# Substitutions in an antibody against a CPCC family cysteine-rich protein

A lone tryptophan, set in a helix, marks a binding site otherwise built mostly from loops and short strands. The site belongs to a CPCC family cysteine-rich protein from Bacillota, and the binder was an antibody Fv. All structures and binding effects here were computed, not measured.

Target sequence: MTKLRDRTLFTTQQKPIKCPVCGEEYVDKYSICSICNWENDPVQLWKPDTRGGANHMSLSEAREAWKKGEPIT

Starting heavy and light chains: VH: QVQLVESGPALVKPTQTLTLTCSFSGFSLSTFRIQVSWIRQPPGKALEWLALIGYNDRKSYSSSLKTRLTISKDTSKSQVVLTMTNMDPVDTATYYCARFSIGQGGGGARFDLWGRGTLVTVSS VL: QPVLTQPPSASGTPGQRVTISCSGSSSNILYSSVSWYQQVPGTAPKLLIYGNSNRASGVPDRFSGSKSATSASLAISGLQSEDEADYYCAARGSISKGETVFGGGTKLTVL

The predicted pose of the binder on its target:
């Protein structure tokens, strides 16, 4: 019960979080960060190596691109 | 040398369209962590944010003014252009362009470089 | 509704500590860092503080910022006559819309 609820709460984000890529601005679920252009896809947030969600890149790839000063797609 | 310079000053009549150009040097909008914003200040009054344009042509507008504003850029000329339609005497203000810089944590708005400002007067 | 509220004026004597408040809401300061700008009359604003508490380059360490929940504060210690200016706070105004909102400004007088 607790483990399942924890995953459900994570994937059904109730409050804005800092953008998981740039950390510069808060985003809602499925909102596009106005700073780095990452779309806050709950699936890619939960599975950070998943490509082809709301974003072409995975979350892991986008984080690396941000560190390198490269565009997020 | 890093700077921003607004066009003007300008005198416009009510209902006319204002066009302002921000010319910049020493940085590029091709750098995705750099954005340009327009901010105005009526005489004796507070700063009011108008619009923002980023490296990938991402644009944001003040919700109260968005139907009157258009922002665009010409990277090859190092210029950002603001157009504001249907000018009214209450739009009389100093208009600034400012660099919005992103990075190094912290978040939020970071206008670290401002033009000198340009006075726009709207009168009949 | 006004987004960020600042006192319209503040004052102090040289050497004192002055604080300027910036009150917002869950639409802005709660989910945004705050920045502060100094504007000497007749000039463009100048960045003082970003990211709630980071001083911009060249800003003396007597300027400091903090944030708590929906409020932010600028503190100026060791007040000097040259600190007489208008001060503005700023934050992001709406989540995911890329808006910025400014406070109404505070005119600081050094007595």
């Amino acid at each position: 019960m607790t483990k399942l609820r924890d995953r459900t709460l994570f994937t059904t984000q109730q409050k804005p979080i800092k953008c998981p890529v740039c950390g510069e601005e808060y985003v809602d679920k499925y909102s596009i960060c106005s700073i780095c252009n990452w779309e806050n896809d709950p699936v890619q947030l939960w599975k950070p190596d998943t490509r082809g969600g709301a974003n072409h890149m995975s979350l892991s790839e986008a984080r690396e691109a941000w560190k390198k000063g490269e565009p997020i797609t | 040398q890093v700077q921003l310079v607004e066009s003007g000053p300008a005198l416009v009549k009510p209902t006319q369209t204002l066009t302002l150009t921000c010319s910049f040097s020493g940085f590029s909008l091709s750098t995705f962590r750099i954005q340009v914003s327009w901010i105005r200040q009526p005489p004796g009054k507070a700063l009011e944010w108008l619009a923002l344009i980023g490296y990938n042509d991402r644009k944001s507008y003040s919700s109260s003014l968005k139907t009157r504003l258009t922002i665009s850029k010409d990277t090859s000329k190092s210029q950002v252009v603001l157009t504001m339609t249907n000018m009214d005497p209450v739009d009389t203000a100093t208009y600034y362009c400012a660099r919005f810089s992103i990075g190094q944590g912290g978040g939020g708005a970071r206008f670290d470089l401002w033009g000198r400002g340009t006075l726009v007067t709207v009168s009949s | 509704q006004p987004v960020l509220t600042q006192p319209p004026s503040a004052s102090g004597t040289p050497g004192q500590r002055v604080t300027i408040s910036c009150s917002g809401s869950s639409s802005n300061i709660l989910y945004s860092s705050v920045s502060w700008y100094q504007q000497v009359p007749g000039t463009a604003p100048k960045l003082l503080i970003y990211g709630n508490s980071n001083r911009a380059s060249g800003v003396p360490d007597r300027f400091s910022g903090s944030k708590s929940a929906t409020s932010a504060s600028l503190a100026i210690s060791g007040l000097q006559s040259e600190d007489e200016a208008d001060y503005y706070c700023a934050a992001r105004g709406s989540i995911s819309k890329g808006e910025t909102v400014f406070g109404g400004g505070t005119k600081l007088t050094v007595l």

Numbering runs sequentially along each chain rather than following an antibody scheme. Each round modified the incumbent, the best design up to that point.

## Round 1: heavy Gly107Arg

Heavy Gly107, in CDR-H3, hydrogen-bonded to target Glu24 through its backbone. After Gly107Arg, the binder was predicted to hold the target about as tightly as the incumbent, which stayed. The arginine only grazed Glu24, while the backbones of heavy Gly108 and Ala109 took up the bonding. A positive charge near an acid did not guarantee a salt bridge.

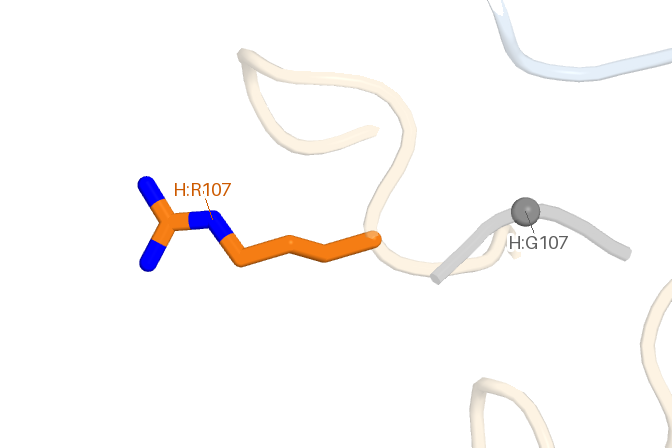
Heavy Gly107Arg, with the old binder overlaid on the new pose, has the old side chain in gray and the new in orange; target residues, blue in close-ups, are too distant to appear. Only one of the repeated predictions is pictured each time, with dashes for its possible hydrogen bonds; the text follows the consensus of the predictions, so the two can differ.

## Round 2: light Ser94Pro

Light Ser94, in CDR-L3, had no consistent target contact. The model suggested that Ser94Pro left affinity higher than before, and this variant became the incumbent. The proline made no consistent contact either, so contacts did not explain the gain. Proline restricts the backbone and may have steadied the loop.

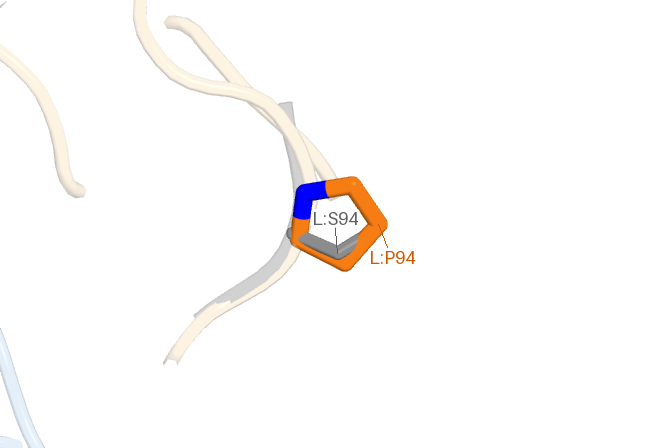
Light Ser94Pro, with no target residue near enough to draw.

## Round 3: light Tyr31Leu

Light Tyr31, in CDR-L1, rested against target Pro16 and Tyr26. In the Tyr31Leu variant, the predicted hold was weaker, so tyrosine stayed. Leucine reached the same partners, but heavy Ile102 lost its packing against target Glu24. A flat aromatic ring probably suited the proline and tyrosine rings better than a branched chain did.

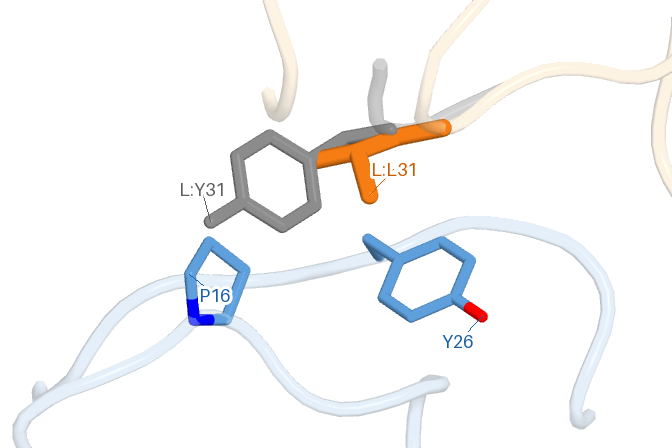
Light Tyr31Leu beside target Pro16 and Tyr26.

## Round 4: heavy Gln104Asp

Heavy Gln104, in CDR-H3, only brushed target Glu24. Engineered into the incumbent, Gln104Asp preserved predicted binding and was not adopted. Aspartate remained just as peripheral, perhaps too much so for the like charges to matter. Heavy Ile102 lost contact with target Trp66 at no evident cost.

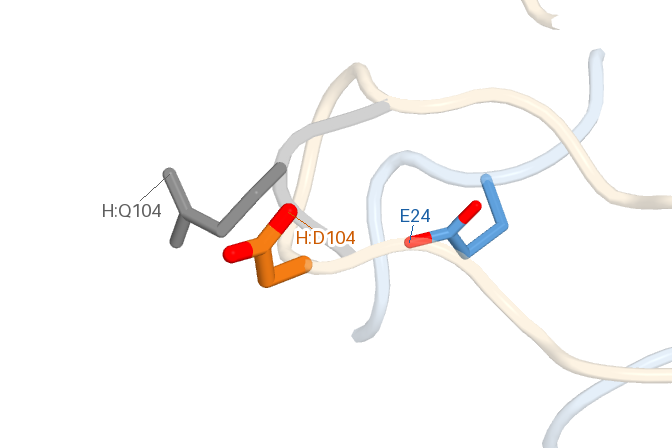
Heavy Gln104Asp near target Glu24.

## Round 5: heavy Phe32Ile

Heavy Phe32, in CDR-H1, lay against target Trp66 and Gly69. In the model, Phe32Ile seemed favorable to binding, and it joined the incumbent. Isoleucine kept both partners, and heavy Phe100 gained packing against target Ile35. The smaller hydrophobic side chain may have let the surfaces settle together more comfortably.

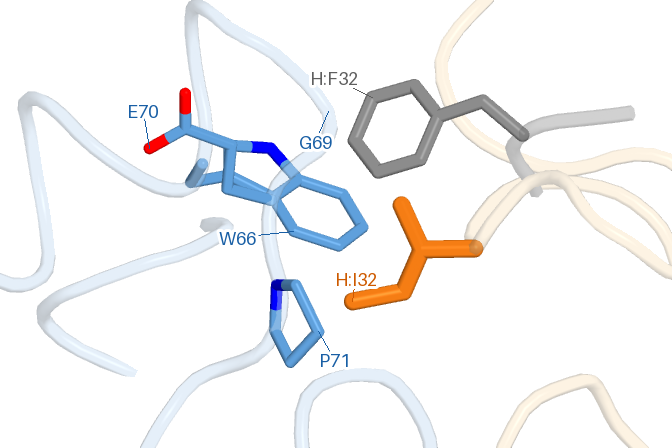
Heavy Phe32Ile, old binder overlaid on the new pose, with target Trp66, Gly69, Glu70 and Pro71.

## Round 6: heavy Gly105Asn

Heavy Gly105, in CDR-H3, now made only marginal contact with target Glu24. After Gly105Asn, the modelled grip was about as tight as the incumbent's, and glycine stayed. Asparagine found no lasting partner. Heavy Thr31 and Ile32 gained hydrogen bonds to the backbone of target Gly69, and heavy Ile32 reached target Cys36, but these extra contacts brought no clear benefit.

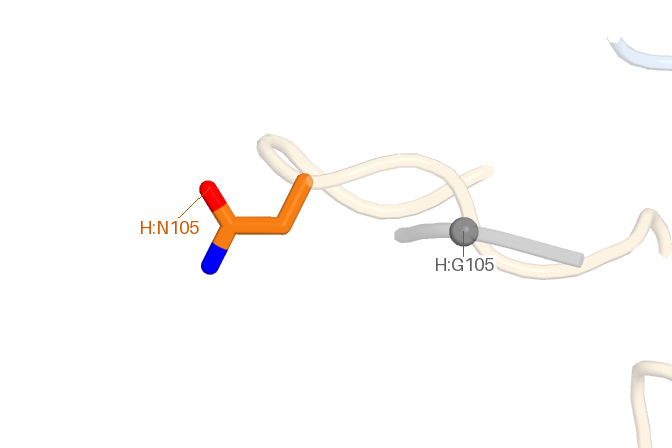
Heavy Gly105Asn, old binder overlaid on the new pose, with no target residue within drawing range.

## Round 7: heavy Thr31Asn + Gln35Arg

In CDR-H1, heavy Thr31 had no stable target contact, and heavy Gln35 just skimmed target Ile35. The model suggested that the pair raised affinity, and both substitutions were carried forward.

Heavy Asn31 stayed out of contact, whereas heavy Arg35 hydrogen-bonded to the backbone of target Ile35. Heavy Gly106, Gly108 and Ala109 gained backbone bonds to target Glu24, while heavy Phe100 left target Ile35. Arginine's long reach toward a backbone carbonyl offered a plausible explanation, but neither substitution was tested alone.

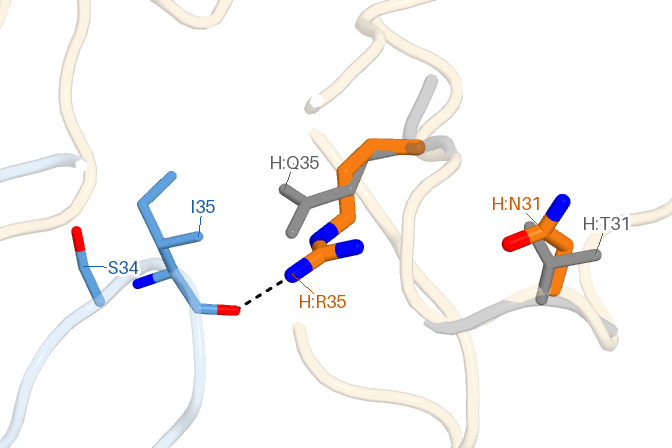
Heavy Thr31Asn + Gln35Arg, with target Ser34 and Ile35.

## Round 8: light Ile95Tyr + Gly98Phe

In CDR-L3, light Ile95 nestled against target Pro16, Tyr26, Val27 and Asp28, while light Gly98 scarcely met target Ser34. In the double variant, the predicted hold was far weaker, and the pair was discarded.

The tyrosine hydrogen-bonded to target Asp28 but lost Val27, and the phenylalanine pressed against target Ser34 and Ile35. Light Arg92 lost its packing against target Glu25, and light Ser96 its bond to the backbone of target Ile32. The added bulk may have crowded the loop, though either ring could have been responsible.

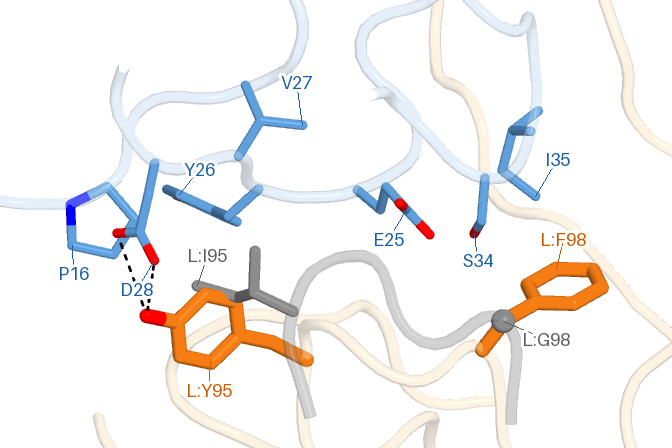
Light Ile95Tyr + Gly98Phe, with target Pro16, Glu25 through Asp28, Ser34 and Ile35.

## Round 9: heavy Ile102Val

Heavy Ile102, in CDR-H3, sat against target Glu24 and Ile35. Introduced into the incumbent, Ile102Val was computed to preserve binding, and isoleucine stayed. Valine kept both contacts and also met target Trp66. A slightly shorter branched side chain apparently filled the space adequately.

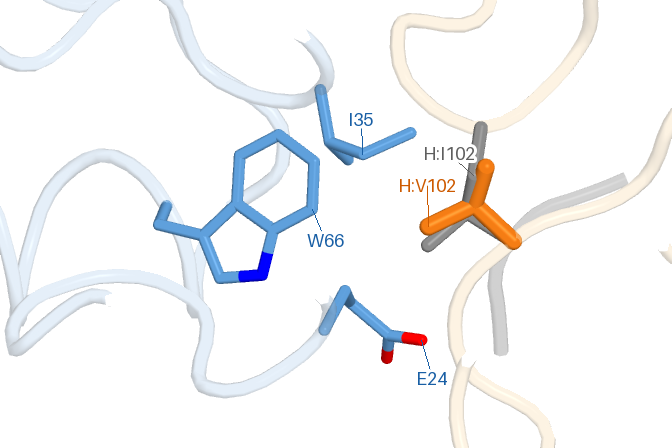
Heavy Ile102Val among target Glu24, Ile35 and Trp66.

## Round 10: light Ser96Gly

Light Ser96, in CDR-L3, hydrogen-bonded to target Ser31 and the backbone of target Ile32. Ser96Gly seemed inconsequential for predicted binding and was not kept. Glycine lost those bonds, and backbone bonding to target Glu24 shifted from heavy Gly106, Gly108 and Ala109 to heavy Gly103. The serine's bonds may have been worth little more than bonds to water.

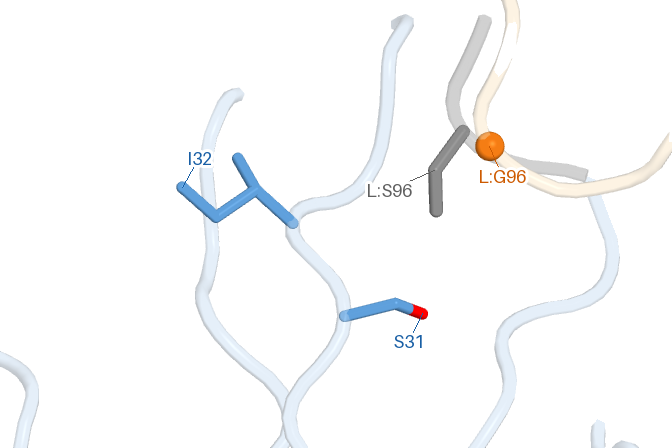
Light Ser96Gly beside target Ser31 and Ile32.

## Round 11: heavy Gly107Lys + light Tyr31Phe

Heavy Gly107 now lay at the fringe of target Glu24, and light Tyr31 still leaned on target Pro16 and Tyr26. After both substitutions, the binder was expected to hold on about as tightly as the incumbent, which remained. Lysine bonded to Glu24 through its backbone, and phenylalanine kept the tyrosine's partners. Together with round 3, this suggested that the ring mattered more than the hydroxyl, although the paired effects could have offset each other.

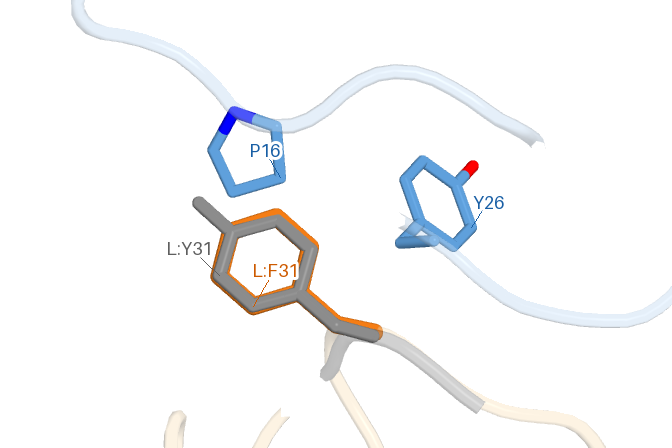
Light Tyr31Phe with target Pro16 and Tyr26.

## Round 12: heavy Ile102Ala + light Arg92Asn

Heavy Ile102 contacted target Glu24 and Ile35. Light Arg92, in CDR-L3, lay along target Glu25, formed a salt bridge with it and hydrogen-bonded to target Ser34. The model put affinity for the double variant lower than before, and it was dropped.

Alanine touched target Glu24 and Trp66 but lost Ile35, while asparagine retained only a glancing contact with Glu25. New contacts from heavy Arg35, Arg58 and Gly103 did not compensate. The missing salt bridge, the reduced hydrophobic bulk or both could have explained the decline.

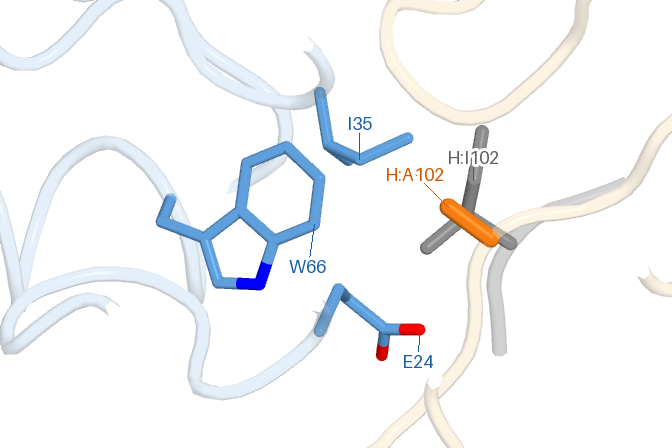
Heavy Ile102Ala with target Glu24, Ile35 and Trp66.

## Round 13: heavy Arg33Leu + light Ser32Val

Heavy Arg33, in CDR-H1, lay against target Trp66 and hydrogen-bonded to its backbone. Light Ser32, in CDR-L1, hardly reached target Tyr26. In this variant, the computed hold was much weaker, and the incumbent stood.

Leucine kept the packing but could not supply arginine's hydrogen bond, though heavy Gln104 now bonded to the Trp66 backbone. Valine pressed against target Glu24, Glu25 and Tyr26. Heavy Tyr55 lost target Pro71, and light Ile95 lost target Tyr26 and Val27. These scattered changes suggested a shifted pose, which could not be assigned to either substitution alone.

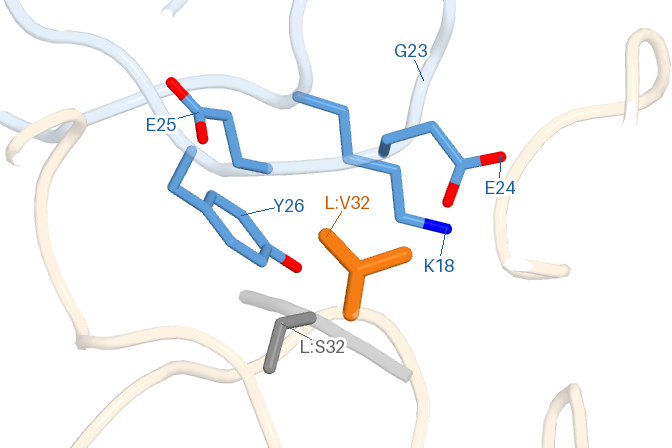
Light Ser32Val, old binder overlaid on the new pose, with target Lys18 and Gly23 through Tyr26.

## Round 14: heavy Ala109Tyr

Heavy Ala109, in CDR-H3, offered a backbone hydrogen bond to target Glu24. Built into the incumbent, Ala109Tyr preserved modelled binding and was not retained. Tyrosine lay against Glu24 in place of that bond. Heavy Phe100 regained target Ile35, while light Arg92 lost packing against target Glu25, so gains and losses may have balanced.

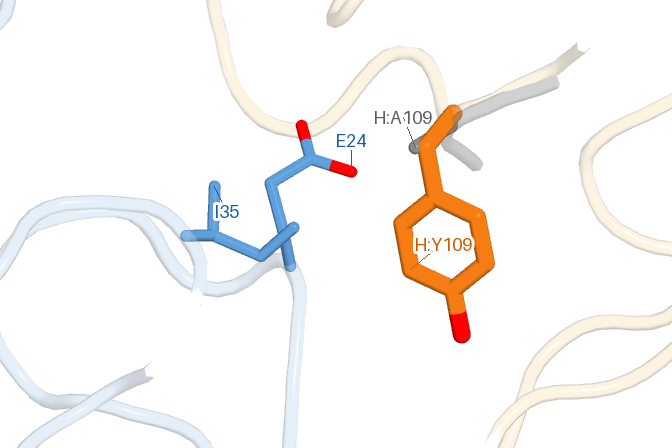
Heavy Ala109Tyr near target Glu24 and Ile35.

## Round 15: heavy Ala109Leu

The same alanine, with its backbone bond to target Glu24, was next replaced by leucine. Ala109Leu appeared inconsequential for predicted binding, so alanine stayed. Leucine traded the bond for packing against target Glu24 and Ile35, and light Ile95 lost target Asp28. The position seemed to accept bulk without rewarding it.

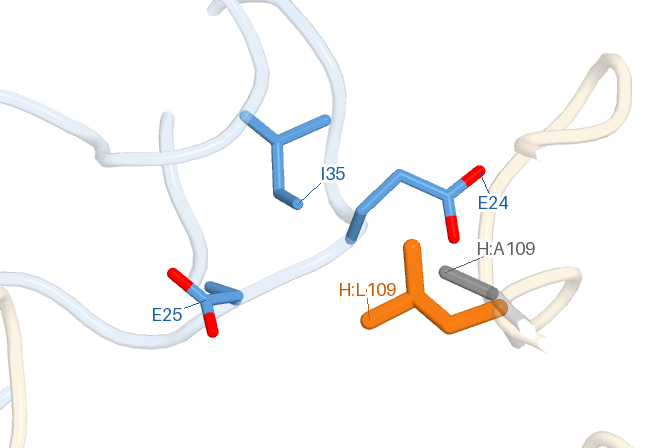
Heavy Ala109Leu with target Glu24, Glu25 and Ile35.

## The final design

The best design came from round 7 and combined light Ser94Pro with heavy Thr31Asn + Phe32Ile + Gln35Arg. It was predicted to bind far better than the starting antibody, with a confidently modelled interface.

Final heavy and light chains: VH: QVQLVESGPALVKPTQTLTLTCSFSGFSLSNIRIRVSWIRQPPGKALEWLALIGYNDRKSYSSSLKTRLTISKDTSKSQVVLTMTNMDPVDTATYYCARFSIGQGGGGARFDLWGRGTLVTVSS VL: QPVLTQPPSASGTPGQRVTISCSGSSSNILYSSVSWYQQVPGTAPKLLIYGNSNRASGVPDRFSGSKSATSASLAISGLQSEDEADYYCAARGPISKGETVFGGGTKLTVL

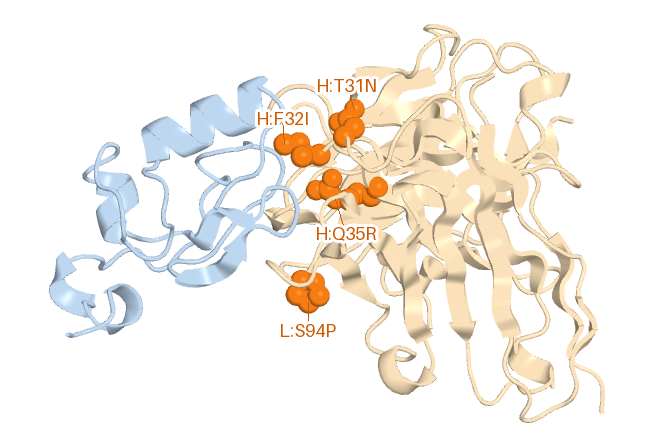
The final complex, with the target pale blue, the binder pale orange and the substituted side chains as orange spheres.

## What this target wants

Around target Trp66, the predictions favored isoleucine over phenylalanine at heavy 32, alongside heavy Arg33, which supplied both packing and a bond to the target backbone. At target Ile35, they favored a branched hydrophobic residue at heavy 102 and the arginine at heavy 35, the latter tested only together with heavy Asn31.

On the light chain, the predictions favored an aromatic ring at position 31 against target Pro16 and Tyr26, and proline at position 94. The best design also kept light Ile95 against that patch and light Arg92 paired with target Glu25. Target Glu24 was served mainly by the CDR-H3 backbone, and neither positive charge at heavy 107 nor bulk at heavy 109 brought a clear predicted gain.

The predictions argued against leucine at light 31 and against three combinations whose members were never separated: aromatic bulk at light 95 and 98, shortening both heavy Ile102 and light Arg92, and hydrophobic replacements at heavy 33 and light 32.